# Mutating a minibinder against the co-chaperone HscB

A methionine stands out from a helix of the target, flanked by leucines and ringed by charged side chains. It marks the binding site on the co-chaperone protein HscB homolog from a Myxococcales bacterium.

Target sequence: MGVSSRSVSPSREESPFALLGLEPAFDLDVTALERTHRELSRALHPDRYVGAPPGERRQALDRAVLVNQAFRVVRDPLSRAEALFALRGVPLGDGHEPKPSQAFLMDVLEWREELGDAKAGRDAARVAALGAVAREGTARVLRALASAFEADADLHSGVALLGELRFFRRFADEVSAAEDDLLDAP

Starting 66-residue minibinder: DDDDELEEARQLALYALYYLDEPPDDDSDALRELRAKLAALESSGKATASEWWEAAREYRRLIRAR

All structures and outcomes here come from computer prediction rather than measurement, so real binding may differ.

The binder's third helix covers that methionine, Met106, while its first helix runs past the target's Leu105 toward a loop holding Lys99. Below, residues numbered up to 66 belong to the binder and higher ones to the target. Each mutant is made from the running best and compared with it.

## Tyr18→Glu

What happens when Tyr18, which rests against the target's Lys99 from the first helix, becomes glutamate?

The mutation is predicted to be helpful, and this mutant becomes the running best. Glu18 forms a salt bridge with Lys99, as does the binder's Glu22, and Arg64 gains contact with Met106. Negative charge probably suits this lysine better than an aromatic ring does.

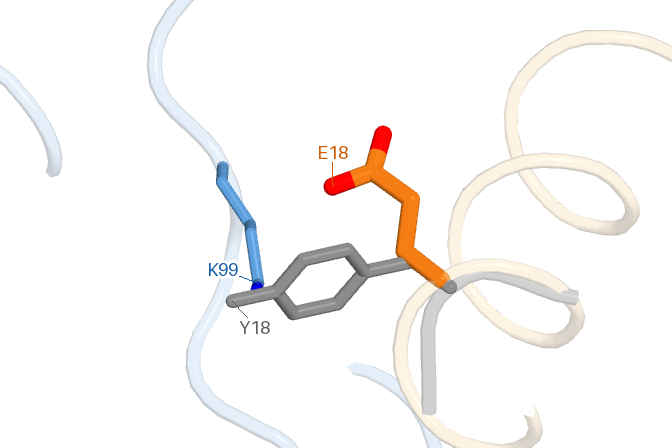
Tyr18→Glu beside Lys99, with the old side chain gray, the new one orange and the target's residue blue. Only one of the repeated predictions is pictured each time, with dashes for its possible hydrogen bonds; the discussion ignores those that don't recur across predictions.

## Leu12→Phe

Leu12, in the first helix, lies against the target's Leu105, Val108 and Leu109. How does phenylalanine fare there?

It is predicted to be harmful, so leucine stays. The ring keeps Leu105 and Val108 and reaches Phe104 and Phe167, but gives up Leu109. The binder's Tyr15 loses Leu105, and Glu5 comes near the like charge of the target's Glu174. Although Trp53 gains contacts, the extra bulk may unsettle the surrounding fit.

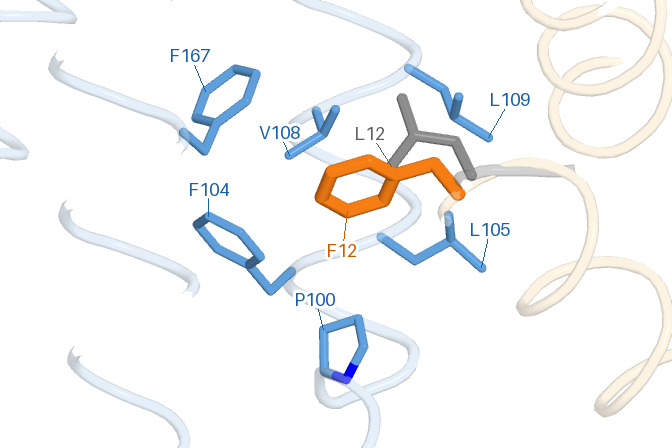
Leu12→Phe among the target's Phe104, Leu105, Val108, Leu109 and Phe167.

## Ile63→Tyr

Ile63, in the third helix, touches only the target's Met106. What does tyrosine do in its place?

The predicted effect is very harmful, and the mutant is dropped. Tyr63 touches both Met106 and Gln102, but Arg64 loses Met106 and Tyr15 loses Leu105. A compact side chain seems to fit beside the methionine better than a long ring with a polar tip.

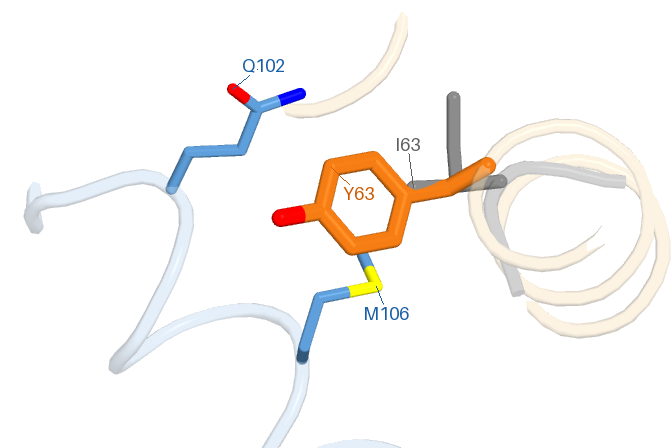
Ile63→Tyr with the target's Gln102 and Met106.

## Tyr19→Leu

From the first helix, Tyr19 contacts the target's Lys99, Ser101, Gln102 and Leu105, and hydrogen-bonds to the backbone of Pro100 and Gln102. What follows when it becomes leucine?

This mutation is predicted to be severely harmful and is not kept. The binder can no longer be placed reliably on the target, so its new contacts are unknown. Leucine lacks both the flat ring and the hydroxyl, and this mutant alone cannot tell which loss matters.

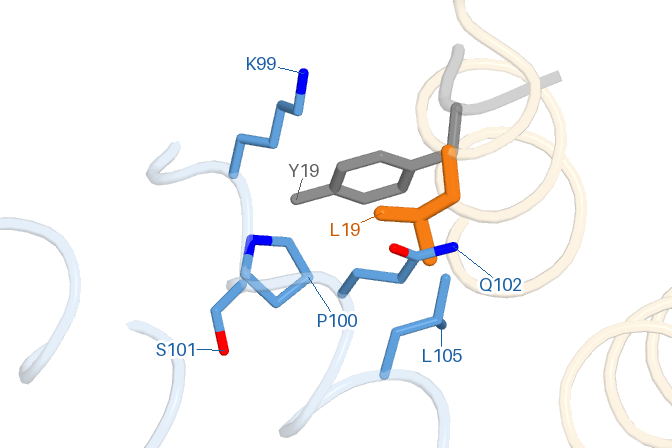
Tyr19→Leu laid onto the earlier design's pose, with the target's Lys99, Pro100, Ser101, Gln102 and Leu105.

## Glu8→Trp

In the running best, Glu8 of the first helix pairs with the target's Arg112 but sits near the negative Glu174. What comes of tryptophan here?

The swap is predicted to be harmless but no gain, and glutamate remains. Trp8 lies against Phe167 and Arg170, while the binder's Glu5 takes over the salt bridge to Arg112. The new packing may roughly balance what glutamate provided.

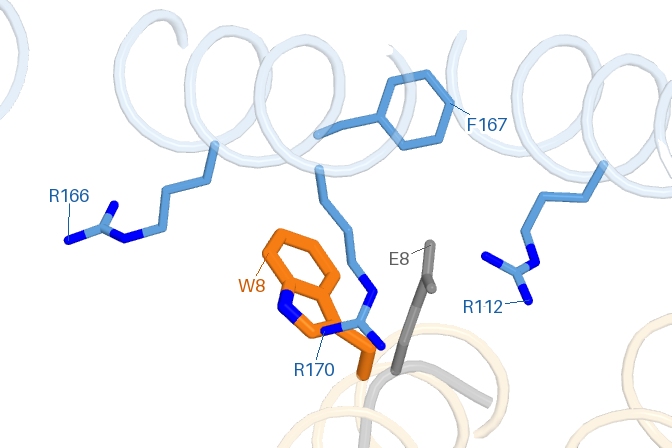
Glu8→Trp near the target's Arg112, Arg166, Phe167 and Arg170.

## Arg60→Trp

Arg60, in the third helix, stretches over the target's Met106, Leu109 and Glu110 and forms salt bridges with Glu110 and Glu113. How does tryptophan compare?

Tryptophan is predicted to be very harmful, so arginine stays. No dependable binding arrangement emerges. The salt bridges are necessarily gone, and a broad, rigid ring may not fit where a flexible chain lay.

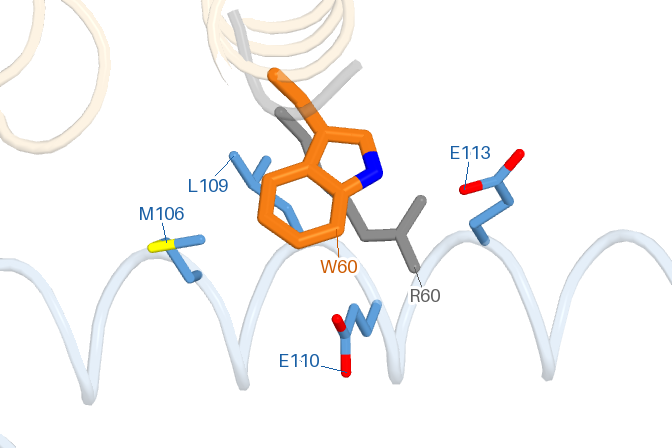
Arg60→Trp with the target's Met106, Leu109, Glu110 and Glu113.

## Tyr15→Lys + Glu18→Leu

In the first helix, Tyr15 covers the target's Lys99, Pro100 and Leu105, and Glu18 pairs with Lys99. What if they become lysine and leucine?

Together they are predicted to be strongly harmful, and neither is carried forward. The binder's position becomes uncertain. Plausibly, placing a positive charge near Lys99 while removing a negative one and an aromatic surface spoils the fit to the loop, though the two mutations' shares cannot be separated.

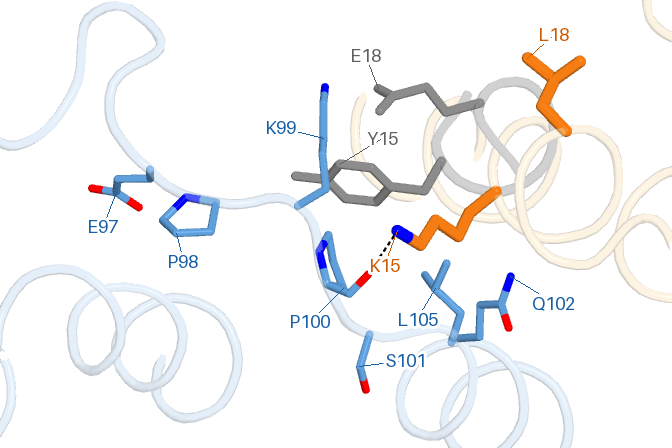
Tyr15→Lys + Glu18→Leu beside the target's Glu97 to Gln102 and Leu105.

## Arg60→Phe

Arg60 still spans the target's Met106 and Leu109 and pairs with the neighboring glutamates. What does phenylalanine do there?

It too is predicted to be very harmful and is discarded. Again the binder finds no trustworthy placement. Both aromatic replacements change shape and remove charge at once, so either could be responsible.

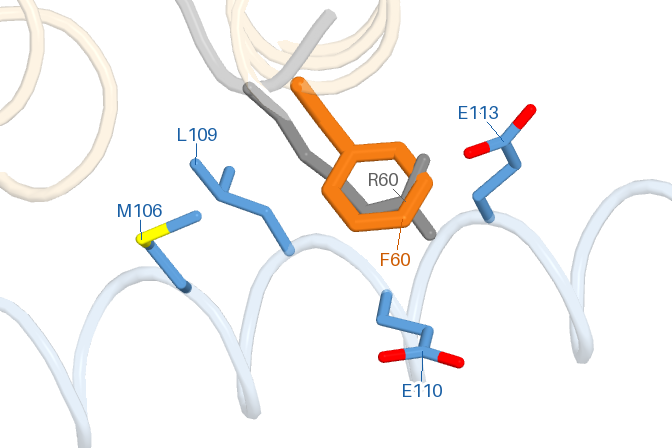
Arg60→Phe with the target's Met106, Leu109, Glu110 and Glu113.

## Leu12→Asp + Tyr59→Met

Leu12 sits on the target's Leu105, Val108 and Leu109, while Tyr59, in the third helix, touches Leu105 and Met106 and hydrogen-bonds to Gln102. How do aspartate and methionine fare in their places?

A severely harmful effect is predicted, leaving the running best unchanged. The complex is too uncertain to read contacts from. Burying aspartate's charge in a hydrophobic patch is a likely cost, but losing the tyrosine may also contribute.

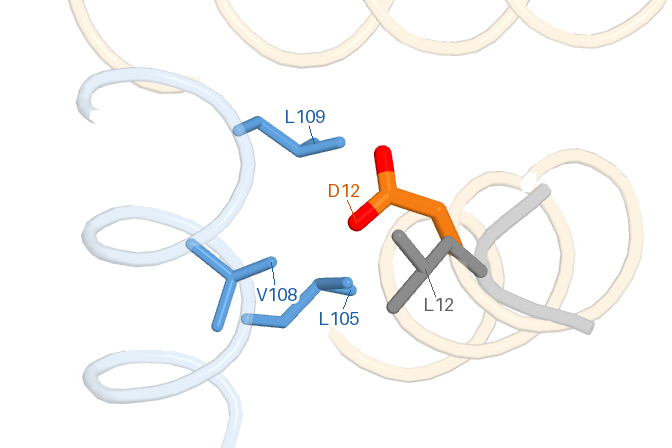
Leu12→Asp laid onto the earlier design's pose, with the target's Leu105, Val108 and Leu109.

## Pro23→Met

Pro23 lies in a binder loop and has no lasting contact with the target. What is the effect of methionine?

Methionine is predicted to be helpful and joins the running best. It makes no lasting contact either, and the only addition is Glu18 packing against the target's Lys99. The contacts do not explain this gain.

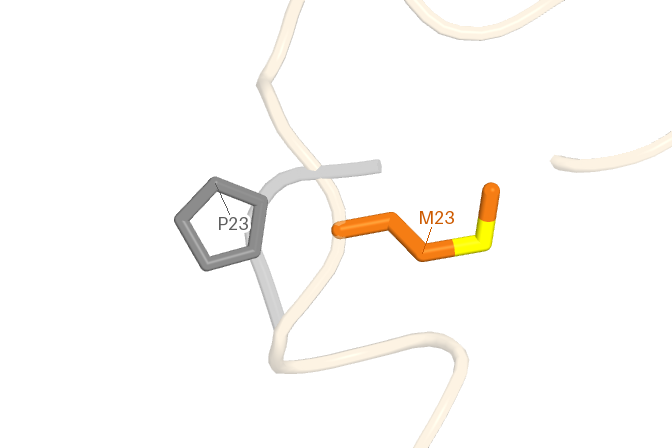
Pro23→Met, with no target residue near enough to be drawn.

## Glu8→Phe + Arg60→Leu

Glu8 pairs with the target's Arg112 close to Glu174, and Arg60 lies over Met106, Leu109 and Glu110 while pairing with Glu113. What happens with phenylalanine at 8 and leucine at 60?

The pair is predicted to be helpful, and both are carried forward. Phe8 nestles among Arg112, Phe167, Arg170 and Glu174, and Leu60 touches Met106, Leu109, Glu110 and Glu113. The binder's Gln11, Leu12 and Tyr15 now reach Phe167 too, although Leu12 loses Leu105, Ala56 loses Leu109 and Arg64 loses Met106.

Wider coverage of Phe167 and relief of repulsion near Glu174 may explain the gain, but neither mutation can be credited alone. Since position 60 does without its charge here, the earlier aromatic replacements probably suffered from their size or shape.

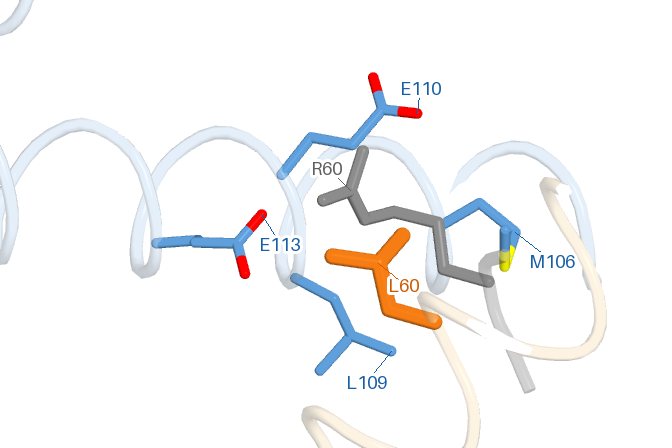
Arg60→Leu with the target's Met106, Leu109, Glu110 and Glu113.

## Tyr15→Leu + Tyr59→Phe

Tyr15 now touches the target's Lys99, Pro100, Leu105 and Phe167, while Tyr59 touches Met106 and Leu109 and hydrogen-bonds to Gln102. What do leucine and phenylalanine do in their places?

This combination is predicted to be very harmful, so both tyrosines stay. Leu15 keeps the other contacts but misses Phe167. Phe59 loses the hydrogen bond and trades Leu109 for Leu105. Elsewhere, Gln11 leaves Phe167 and Phe8 leaves Arg112 and Glu174, while Leu12 regains Leu105 and Glu18 pairs with Lys99. Poorer packing around Phe167, the missing hydrogen bond or both could be the cause.

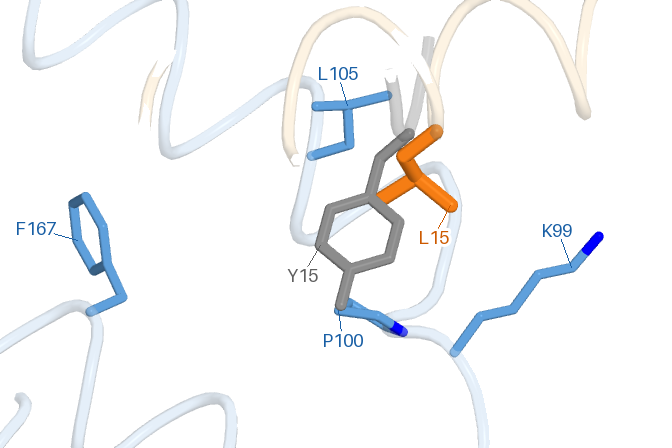
Tyr15→Leu with the target's Lys99, Pro100, Leu105 and Phe167.

## Gln11→Asn

Gln11, in the first helix, leans on the target's Phe167. What if it is shortened to asparagine?

The shortening is predicted to be harmless, without benefit, and is not adopted. Asn11 has no stable contact, Leu12 and Tyr15 lose Phe167, and Phe8 loses Glu174. Meanwhile the binder's Glu5 pairs with Arg112 and Arg170, though near Glu174. These salt bridges may compensate, or the lost contacts may matter little.

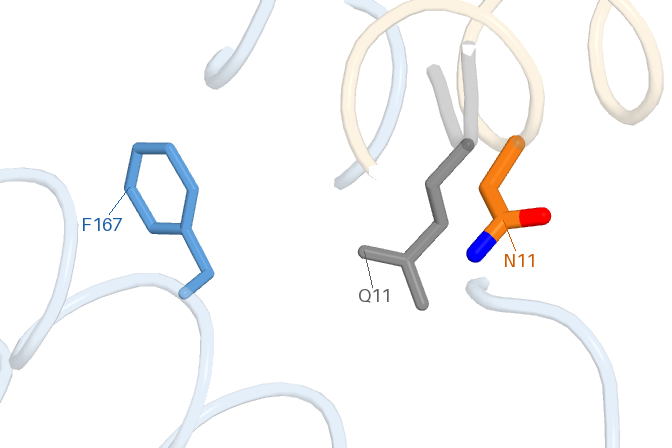
Gln11→Asn beside the target's Phe167.

## Arg57→Lys

Arg57, in the third helix, forms a salt bridge with the target's Glu113. How does lysine compare?

The prediction is a harmless exchange with about the same result, and arginine is retained. Lys57 only grazes Glu113, which suggests that this salt bridge contributes little.

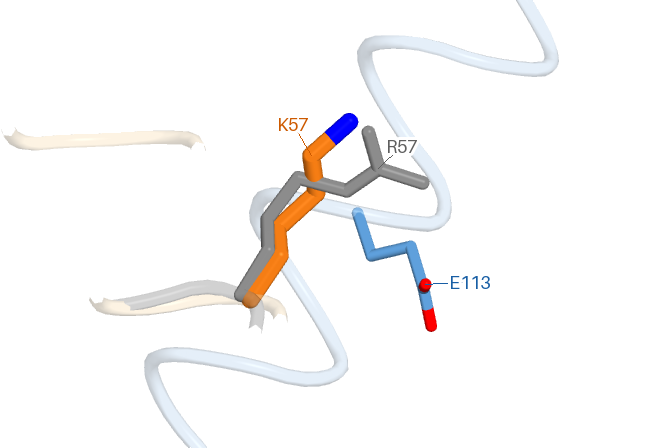
Arg57→Lys beside the target's Glu113.

## Tyr19→Phe

Tyr19 still contacts the target's Lys99, Ser101, Gln102 and Leu105 and hydrogen-bonds to the backbone of Pro100 and Gln102. What happens when phenylalanine removes just its hydroxyl?

Losing the hydroxyl is predicted to be harmless, though no improvement, so tyrosine stays. Phe19 keeps the same packing without the hydrogen bonds. Set beside the leucine mutant, this points to the aromatic ring as the important feature.

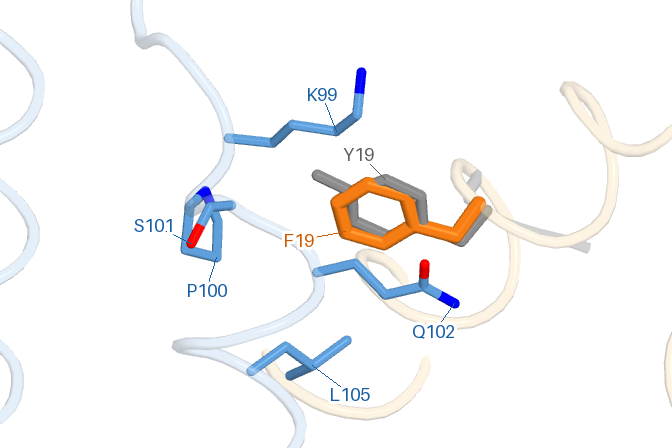
Tyr19→Phe with the target's Lys99, Pro100, Ser101, Gln102 and Leu105.

## Glu8→Phe + Tyr18→Glu + Pro23→Met + Arg60→Leu

The overall best design carries these four mutations. It is predicted to be far better than the start, with a confidently modelled interface.

Final sequence: DDDDELEFARQLALYALEYLDEMPDDDSDALRELRAKLAALESSGKATASEWWEAAREYLRLIRAR

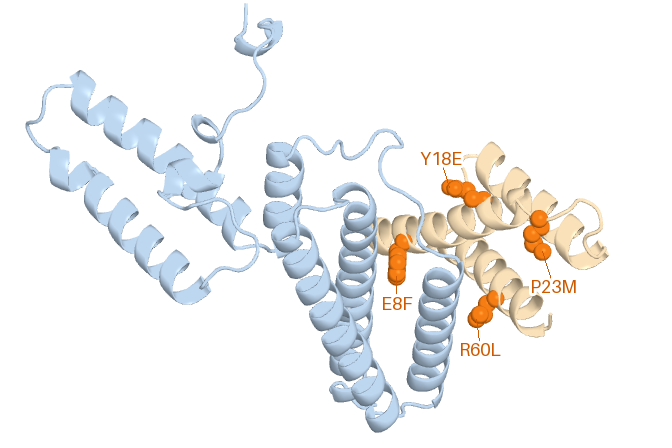
The final complex, with the target pale blue, the binder pale orange and the side chains that differ from the start as orange spheres.

## What this target wants from a binder

The predictions favor a hydrophobic center of closely fitting aliphatic side chains: leucine at binder positions 12 and 60 and isoleucine at 63, over the target's Met106, Val108 and Leu109. Around it, they favor an aromatic ring at 19, with or without a hydroxyl, and glutamate at 18 near the target's Lys99. Phenylalanine at 8, facing Phe167, and tyrosines at 15 and 59 are also favored, although these, like Leu60, were tested only in pairs. Methionine at 23 is preferred for unclear reasons, and positions 11 and 57 tolerate conservative changes.

The predictions disfavor aromatic rings at 12, 60 and 63, even where they reach more of the target, and leucine at 19. Paired mutations also suggest avoiding charge at 12 and 15. Across this site, predicted binding appears to depend more on matching side-chain shape than on keeping every salt bridge or hydrogen bond.